# Side-chain swaps in a nanobody against a DUF2203 family protein

The target is a DUF2203 family protein from Paenibacillaceae.

Target sequence: MRKQFTVEEANALLPVLTTELEALRRIKREFAAVYTELTNRKRTMTEDDRRREDPFFELECRMDFLQVEAGTRMGNIDRQGAELKDIDLGLVDFPAVLEGTEVLLCWRLGEPEVAFYHGPEDGFRGRRPLG

Starting nanobody, numbered sequentially along the chain: QVQLQESGGGLVQTGGSLRLSCKASGRTFSLFGMAWSRQAPGKQREFVASIQSYNGRTYYSGSVKGRFTVSRDNAKETVYLQMNDLKPEDSAVYYCAADLFPLYRDSVENADYWGRGTQVTVSS

Co-folded model of the target and the binder:
Amino acid sequence: MRKQFTVEEANALLPVLTTELEALRRIKREFAAVYTELTNRKRTMTEDDRRREDPFFELECRMDFLQVEAGTRMGNIDRQGAELKDIDLGLVDFPAVLEGTEVLLCWRLGEPEVAFYHGPEDGFRGRRPLG
Amino acid sequence: QVQLQESGGGLVQTGGSLRLSCKASGRTFSLFGMAWSRQAPGKQREFVASIQSYNGRTYYSGSVKGRFTVSRDNAKETVYLQMNDLKPEDSAVYYCAADLFPLYRDSVENADYWGRGTQVTVSS
């Protein structure tokens, strides 16, 4: 049985979630940059690259490190009982029960408070205001 | 460089089953979220199922819930889609998708990595 949030409980997490989401967005940008660099280097290998035993080791290690850090940050969110739904939009859902029905409270990074919800199948696009 | 390769598609009769596989190649992607989408002729690509790396949670579209099961083997960097009780409406090209971050109905269209797809055709 997963945690069910009140609106107040979800709102209490927003500062922590903001910190984790901002870190995850930085990690995503950095990962994309390293991936692009690695792909370009492999496509256009220099003579120096061909002479080295493991010419892309540092870039590959950086990618591995970023993946581990991302996993840690996502794990931090998951341990709170929140559900990270989208990094680019900064979407987090919180399991809840409203009027006897299981729903997801829905928050987007940058919104000052949890003010929306949706059914399990509706997603962000189908969210409705709380009030 | 990540490459995704789907396999297991084919022709099957209504009520039959198929199991799709999507093998990732490249450096370790065990932390990637994985998803399946499908596209029928003349339609937009739609979310089918996803499985998260960090907690193993699965998500399904309503049209396949209860009939399809997504799973992964992180040691083999492979994700599977078991499709049971197939219907003609399930006929489509099935695509595997991957992203460093979770993939869901709202986010799968923006995944960074996509396979080339495998055709599933369900006959009457």

All structures and binding effects here are computed predictions, and experiments might show something different.

Design 1. If F32L+N55R is made, the binder is predicted to bind the target worse. In the starting design, Phe32 of CDR1 rests against the target's Phe31 and Gln67, while Asn55 of CDR2 hydrogen-bonds to the target's Asp78. The variant has no reliable pose, so its contacts are unknown and neither swap can be singled out. The starting design remains the running best.

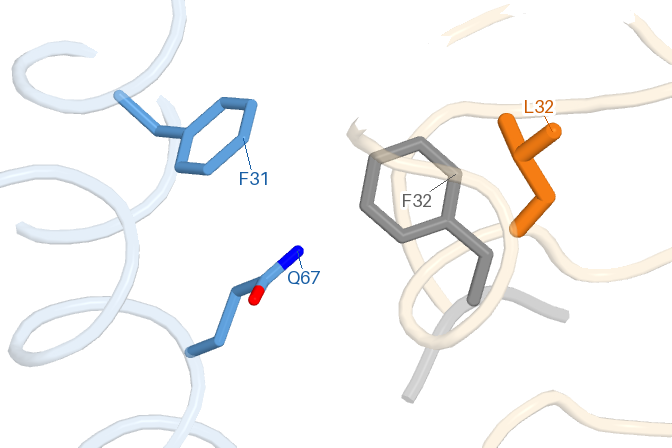
F32L near target Phe31 and Gln67, with the old side chain in gray, the new one in orange and target residues in blue. Dashes in these pictures mark polar contacts in a single prediction; only those that persist from model to model count as bonds in the text.

Design 2. If Y54G is engineered into this binder, the target is expected to find it a looser partner. Tyr54 in CDR2 lies against the target's Met74 and Asp78, and the glycine variant cannot be placed with confidence. Glycine removes the side chain and makes the backbone more flexible, either of which could weaken this patch. The swap is dropped.

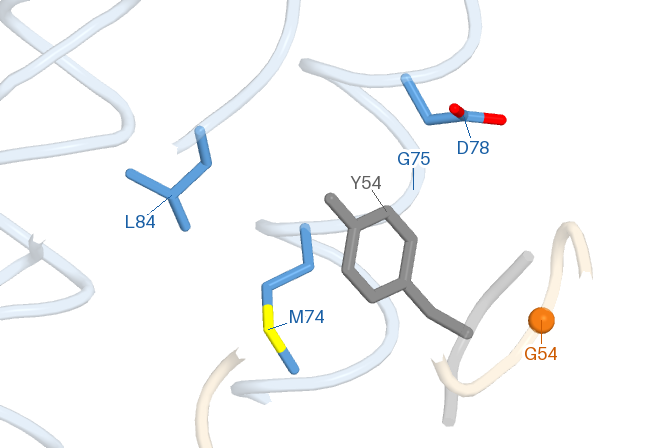
Y54G near target Met74, Gly75, Asp78 and Leu84.

Design 3. When introduced into this binder, N55K+Y59W impairs predicted binding, and it is discarded. The binder gives up Asn55, with its hydrogen bond to target Asp78, and Tyr59, a CDR2 residue that only grazes target Glu83. No dependable pose emerges. Both pairs that put a long, positive side chain at 55 have fared worse, perhaps because a short amide fits better beside Asp78, though each includes another swap.

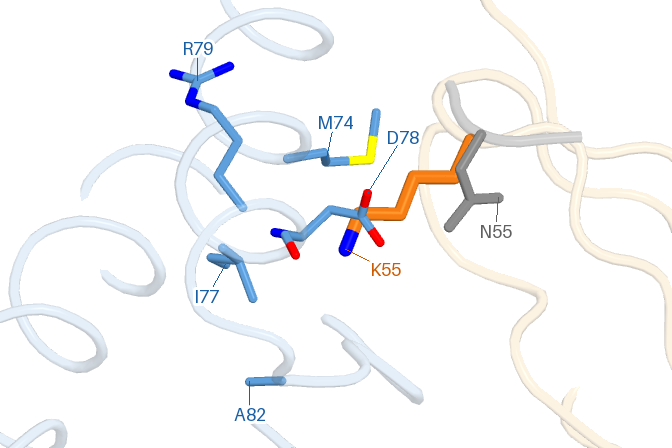
N55K, laid onto the earlier design's pose, near target Met74, Asp78 and Arg79.

Design 4. The predicted verdict on R57Y+E109W is detrimental. Arg57 in CDR2 forms a salt bridge with the target's Glu83, while Glu109 in CDR3 just brushes the target's Arg125. Tyrosine cannot supply the charge for that bridge, which is a plausible cost. However, the variant's pose is uncertain and the bulky tryptophan could also matter. Neither swap is kept.

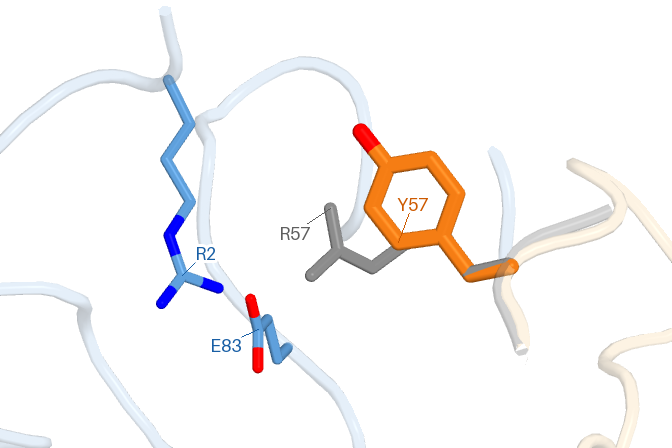
R57Y, laid onto the earlier design's pose, near target Arg2 and Glu83.

Design 5. With D99P+Y104L, the binder is expected to bind less well. Both positions are in CDR3: Asp99 makes a salt bridge to target Lys28, and Tyr104 lies along target Leu84 and Lys85, hydrogen-bonding to the Leu84 backbone. Proline removes a charge and constrains the loop, while leucine lacks tyrosine's ring and hydroxyl. With no trustworthy pose, these costs cannot be separated. The starting design stays.

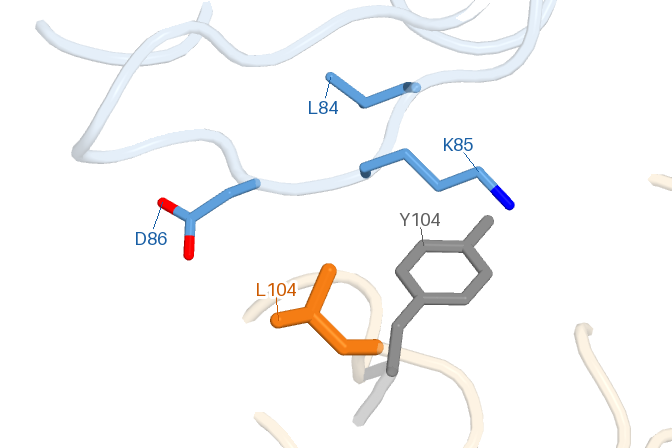
Y104L near target Leu84, Lys85 and Asp86.

Design 6. If F32Q is engineered into this binder, the target is predicted to find it a far tighter partner. Phe32 touched the target's Phe31 and Gln67, yet Gln32 makes no lasting contact. The gains appear elsewhere: binder Phe29 meets target Tyr35, the backbone of binder Ser30 hydrogen-bonds to target Gln67, and binder Arg57 packs against target Glu83. Binder Leu31 leaves Gln67. A polar residue at 32 may let CDR1 settle more favorably, so a contact is not always worth preserving. This becomes the running best.

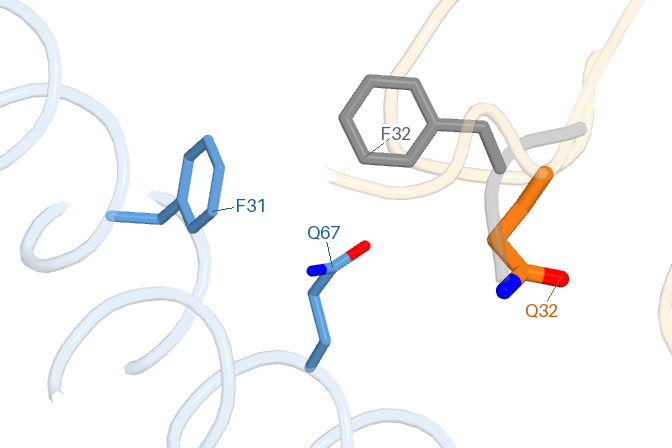
F32Q near target Phe31 and Gln67.

Design 7. Introducing L100P greatly impairs predicted binding. Leu100 in CDR3 sits against the target's Phe31 and Gln67, on the face of a helix, and the proline variant finds no convincing pose. Proline has less reach, lacks a backbone NH and restricts the chain's angles, so both packing and loop shape may suffer. The running best keeps its leucine.

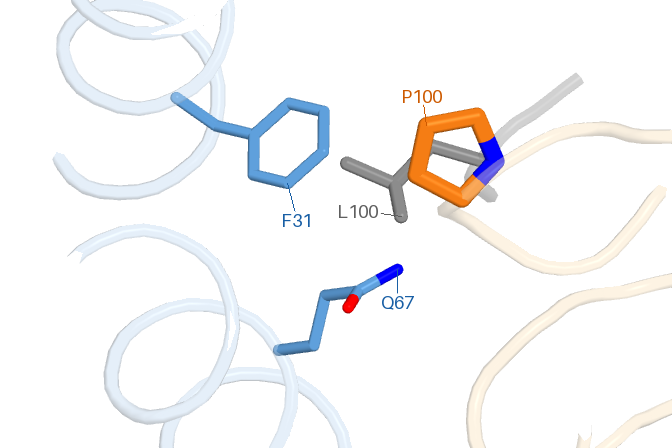
L100P near target Phe31 and Gln67.

Design 8. The computed verdict on L100R+R105L is strongly detrimental, and the pair is set aside. Arg100 still touches target Phe31 but loses leucine's contact with Gln67. Further along CDR3, Arg105 lay against target Glu121, whereas Leu105 only skims Glu121, Asp122 and Gly123. Binder Phe29 also leaves target Tyr35. The pair puts a charge beside an aromatic ring and removes one from an acidic loop, and either mismatch could contribute.

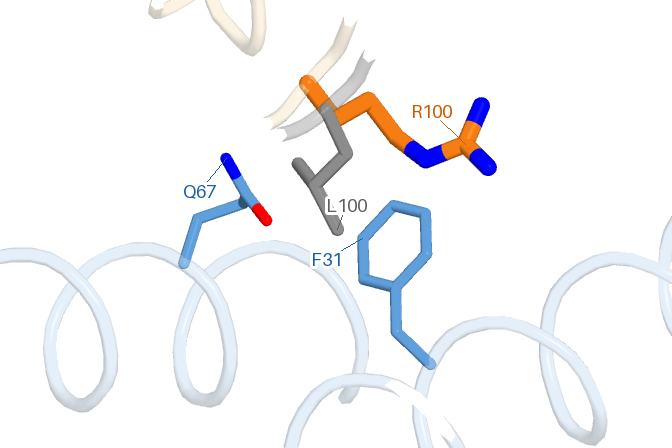
L100R near target Phe31 and Gln67.

Design 9. If F29Q+Y59R is made, the binder is predicted to bind much worse. In the running best, Phe29 of CDR1 nestles against the target's Phe31 and Tyr35, and binder Tyr59 rests on target Lys85. The variant has no reliable pose. Glutamine probably suits the aromatic patch poorly, and arginine could be repelled by Lys85, but their separate effects are unknown. Both are dropped.

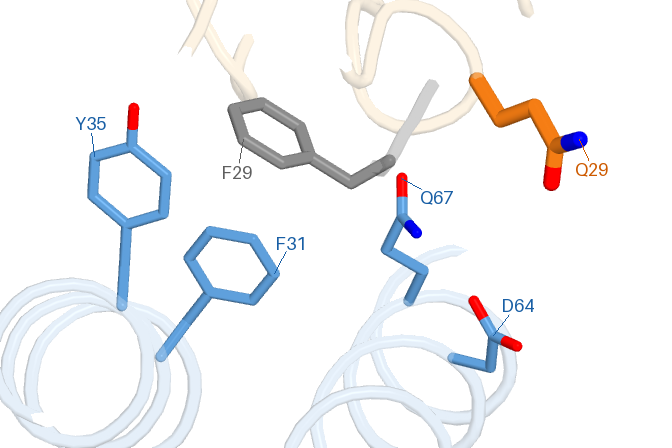
F29Q, laid onto the earlier design's pose, near target Phe31, Tyr35, Asp64 and Gln67.

Design 10. With L100F+P102S engineered in, the target is expected to find this binder a tighter partner. Phe100 keeps the contact with target Phe31, extends to Tyr35 and makes a backbone hydrogen bond to Gln67. Pro102, also in CDR3, pressed on target Met74, which Ser102 only grazes. Binder Phe101 gains target Ile27 and Gln67, and binder Tyr54 gains target Gly75, while binder Arg57 stops packing against Glu83. The ring may cover the aromatic patch better, or serine may free the loop. Both swaps enter the running best.

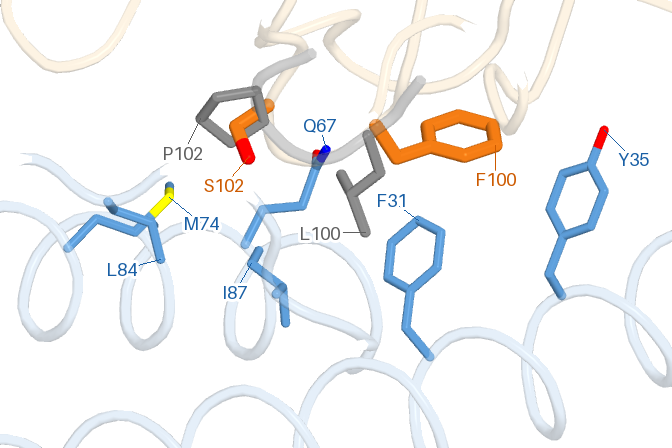
L100F+P102S near target Phe31, Tyr35, Gln67, Met74, Leu84 and Ile87.

Design 11. When introduced, F101V sharply impairs predicted binding. Phe101 occupies a largely hydrophobic site formed by the target's Ile27, Lys28, Phe31, Gln67, Ala70 and Ile87. Val101 reaches only Met74 and Ile87, and binder Phe29 loses target Leu38, Glu60 and Met63. New salt bridges, from binder Arg27 to target Asp64 and binder Lys65 to target Glu121, do not compensate. Valine is probably too small to span the site, and Phe101 stays.

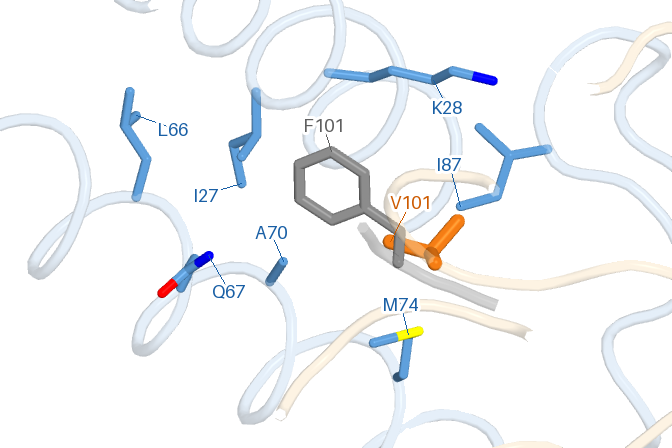
F101V near target Ile27, Lys28, Gln67, Ala70, Met74 and Ile87.

Design 12. The predicted verdict on Y104S is roughly inconsequential. Tyr104 lay along the target strand at Leu84 and Lys85, whereas Ser104 hydrogen-bonds to target Asp86. The binder's first two residues gain backbone hydrogen bonds to target Tyr35, and binder Phe29 again loses Leu38, Glu60 and Met63. Polar contacts may offset the lost packing. The result also suggests that the Phe29 losses alone do not explain design 11. The running best is unchanged.

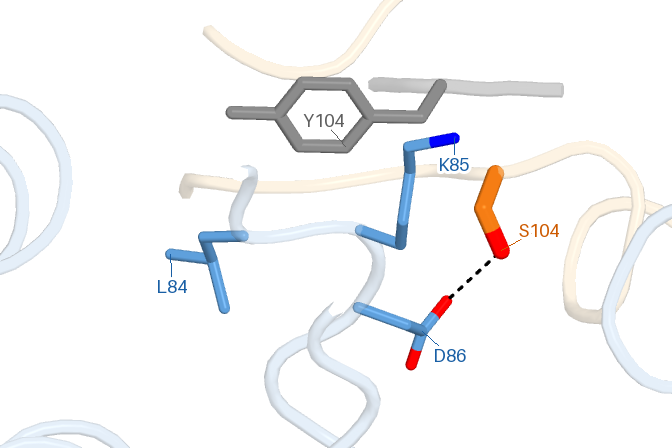
Y104S near target Leu84, Lys85 and Asp86.

Design 13. If Y104W is made, the binder is expected to bind about equally well. Trp104 retains the target's Leu84 and Lys85, spreads onto Asp86 and Ile87, and hydrogen-bonds to the Leu84 backbone. The added contacts bring no clear benefit. Since serine and tryptophan both do about as well as tyrosine, side-chain size seems to matter little here. Tyr104 is retained.

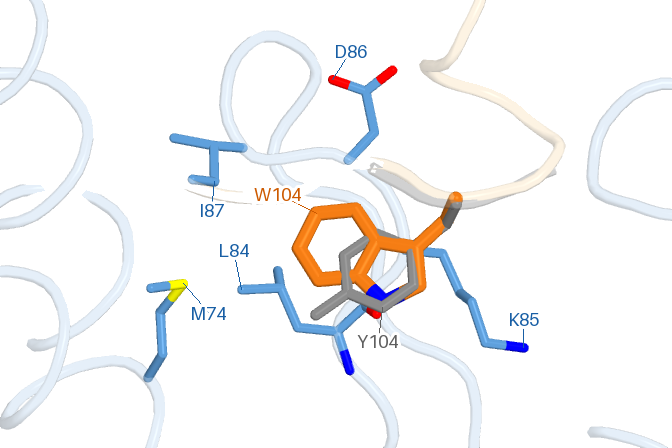
Y104W near target Leu84, Lys85, Asp86 and Ile87.

Design 14. If Y54S is engineered in, the target is predicted to find the binder a much looser partner. Tyr54 covers the target's Met74, Gly75 and Asp78, but Ser54 holds no consistent contact. Binder Asp106 also loses target Leu91. Serine keeps a hydroxyl and is less flexible than the glycine of design 2, so the two results together point to the missing ring and its reach. The swap is not kept.

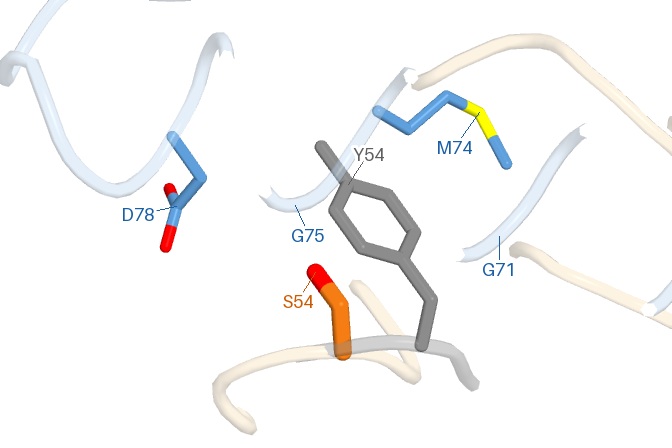
Y54S near target Gly71, Met74, Gly75 and Asp78.

Design 15. Introducing F101L+Y104P severely impairs modelled binding. Leu101 keeps the target's Ile27, Lys28 and Ala70 but loses Phe31, Gln67 and Ile87, while Pro104 comes away from Leu84 and Lys85. Binder Asn55 also stops packing against target Asp78. As with valine, a smaller hydrophobic residue seems to underfill the site at 101, although proline could be distorting CDR3 as well. The running best stands.

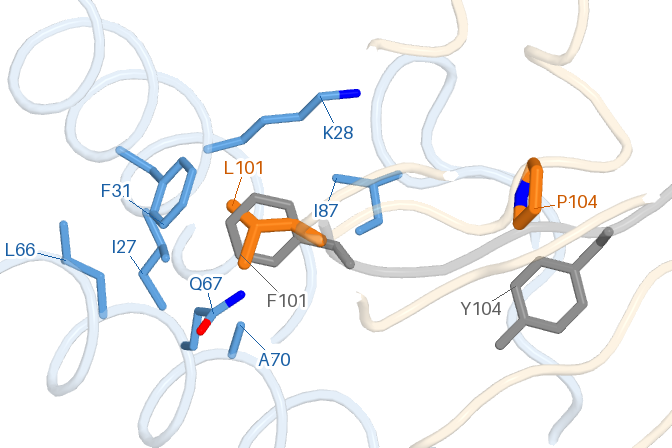
F101L+Y104P near target Ile27, Lys28, Phe31, Gln67, Ala70 and Ile87.

Design 16. The computed verdict on F29K+F101S is strongly detrimental, and both swaps are discarded. The binder shifts on the target. Lys29 trades the target's Leu38, Glu60 and Met63 for Phe31, Gln67 and a salt bridge with Asp64. Ser101 touches only target Leu84 and Ile87, and binder Phe100 leaves target Tyr35 and picks up Lys28. Removing both rings probably costs the packing that holds the pose, and the new salt bridge does not make up for it.

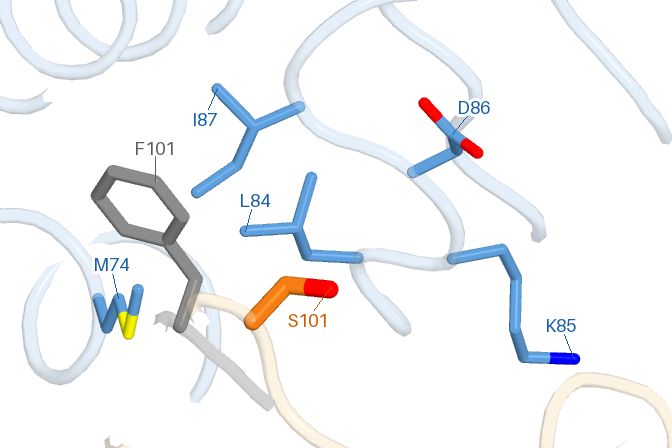
F101S, with the old binder laid onto the new pose, near target Met74, Leu84, Lys85, Asp86 and Ile87.

Design 17. With F100N+S107K, the binder is predicted to bind worse. Asn100 keeps target Phe31 and the backbone hydrogen bond to Gln67 but no longer reaches Tyr35. In CDR3, Ser107 sat against target Asp86, whereas Lys107 ends up near target Lys28, a like charge. Binder Gln32 gains a hydrogen bond to the Gln67 backbone, but reduced aromatic packing, repulsion or both appear to outweigh it. The pair is dropped.

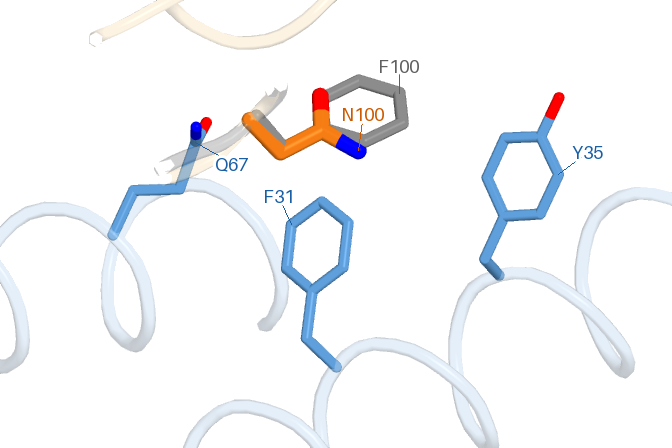
F100N near target Phe31, Tyr35 and Gln67.

Design 18. If R27K+F100W is engineered in, the target is expected to find the binder a tighter partner. Neither arginine nor lysine at 27, in CDR1, keeps a stable hold on the target. Trp100, like phenylalanine, lies against target Phe31 and Tyr35 and makes the backbone hydrogen bond to Gln67. Binder Tyr54 gains a hydrogen bond to target Asp78, while binder Asn55 stops packing on Asp78 and Phe101 loses target Ile87. The broader ring may fit better, but the contacts do not clearly explain the gain and neither swap is tested alone. Both are carried forward.

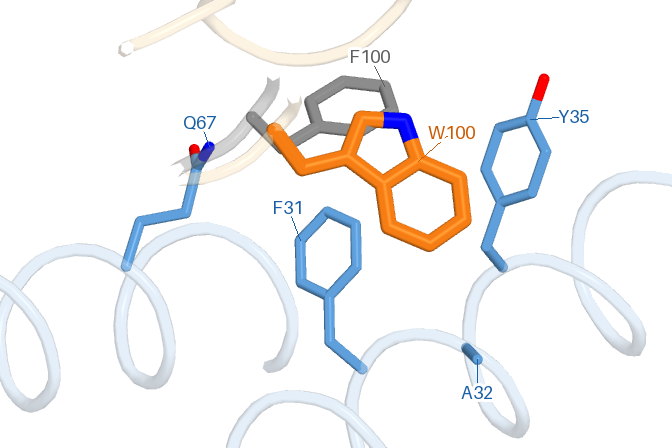
F100W near target Phe31, Ala32, Tyr35 and Gln67.

Design 18 is the best overall. It carries R27K+F32Q+L100W+P102S relative to the start and is predicted to bind far better, with a confidently modelled interface.

Final sequence: QVQLQESGGGLVQTGGSLRLSCKASGKTFSLQGMAWSRQAPGKQREFVASIQSYNGRTYYSGSVKGRFTVSRDNAKETVYLQMNDLKPEDSAVYYCAADWFSLYRDSVENADYWGRGTQVTVSS

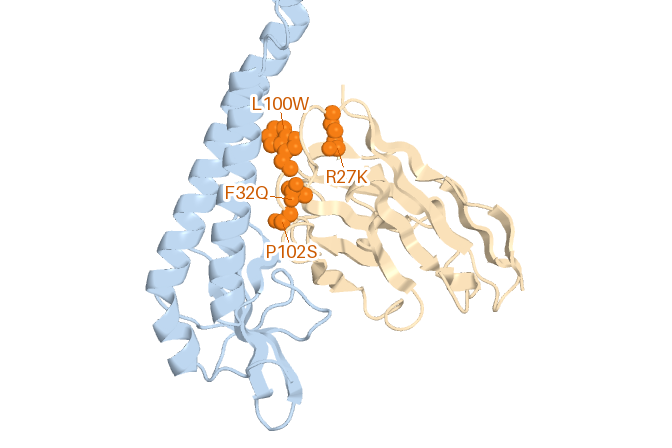
The final complex, with the target in pale blue, the binder in pale orange and side chains that differ from the start as orange spheres.

For this target, the predictions favor aromatic side chains against its helices. Binder Phe101 spans the target's Ile27, Lys28, Phe31, Gln67 and Ala70, and binder Tyr54 covers Met74 and hydrogen-bonds to Asp78. Single swaps to smaller residues support the importance of both. Tryptophan or phenylalanine at binder position 100, together with Phe29, suits the target's Phe31 and Tyr35, although that evidence comes mostly from paired swaps. At binder position 32, glutamine is clearly favored over phenylalanine, apparently through its effect on neighboring residues.

Polar contacts complete the modelled interface. The binder's Asn55 hydrogen-bonds to target Asp78, its Arg105 pairs with Glu121, its Asp106 bonds to the Phe124 backbone, and its backbone at 30 and 100 engages Gln67. Binder position 104 accepts serine, tyrosine or tryptophan about equally. The predictions argue against shrinking 54 or 101 and against proline at 100. More tentatively, they disfavor polar or charged residues at 29 and 100, long positive side chains at 55, and a lysine at 107 near the target's Lys28.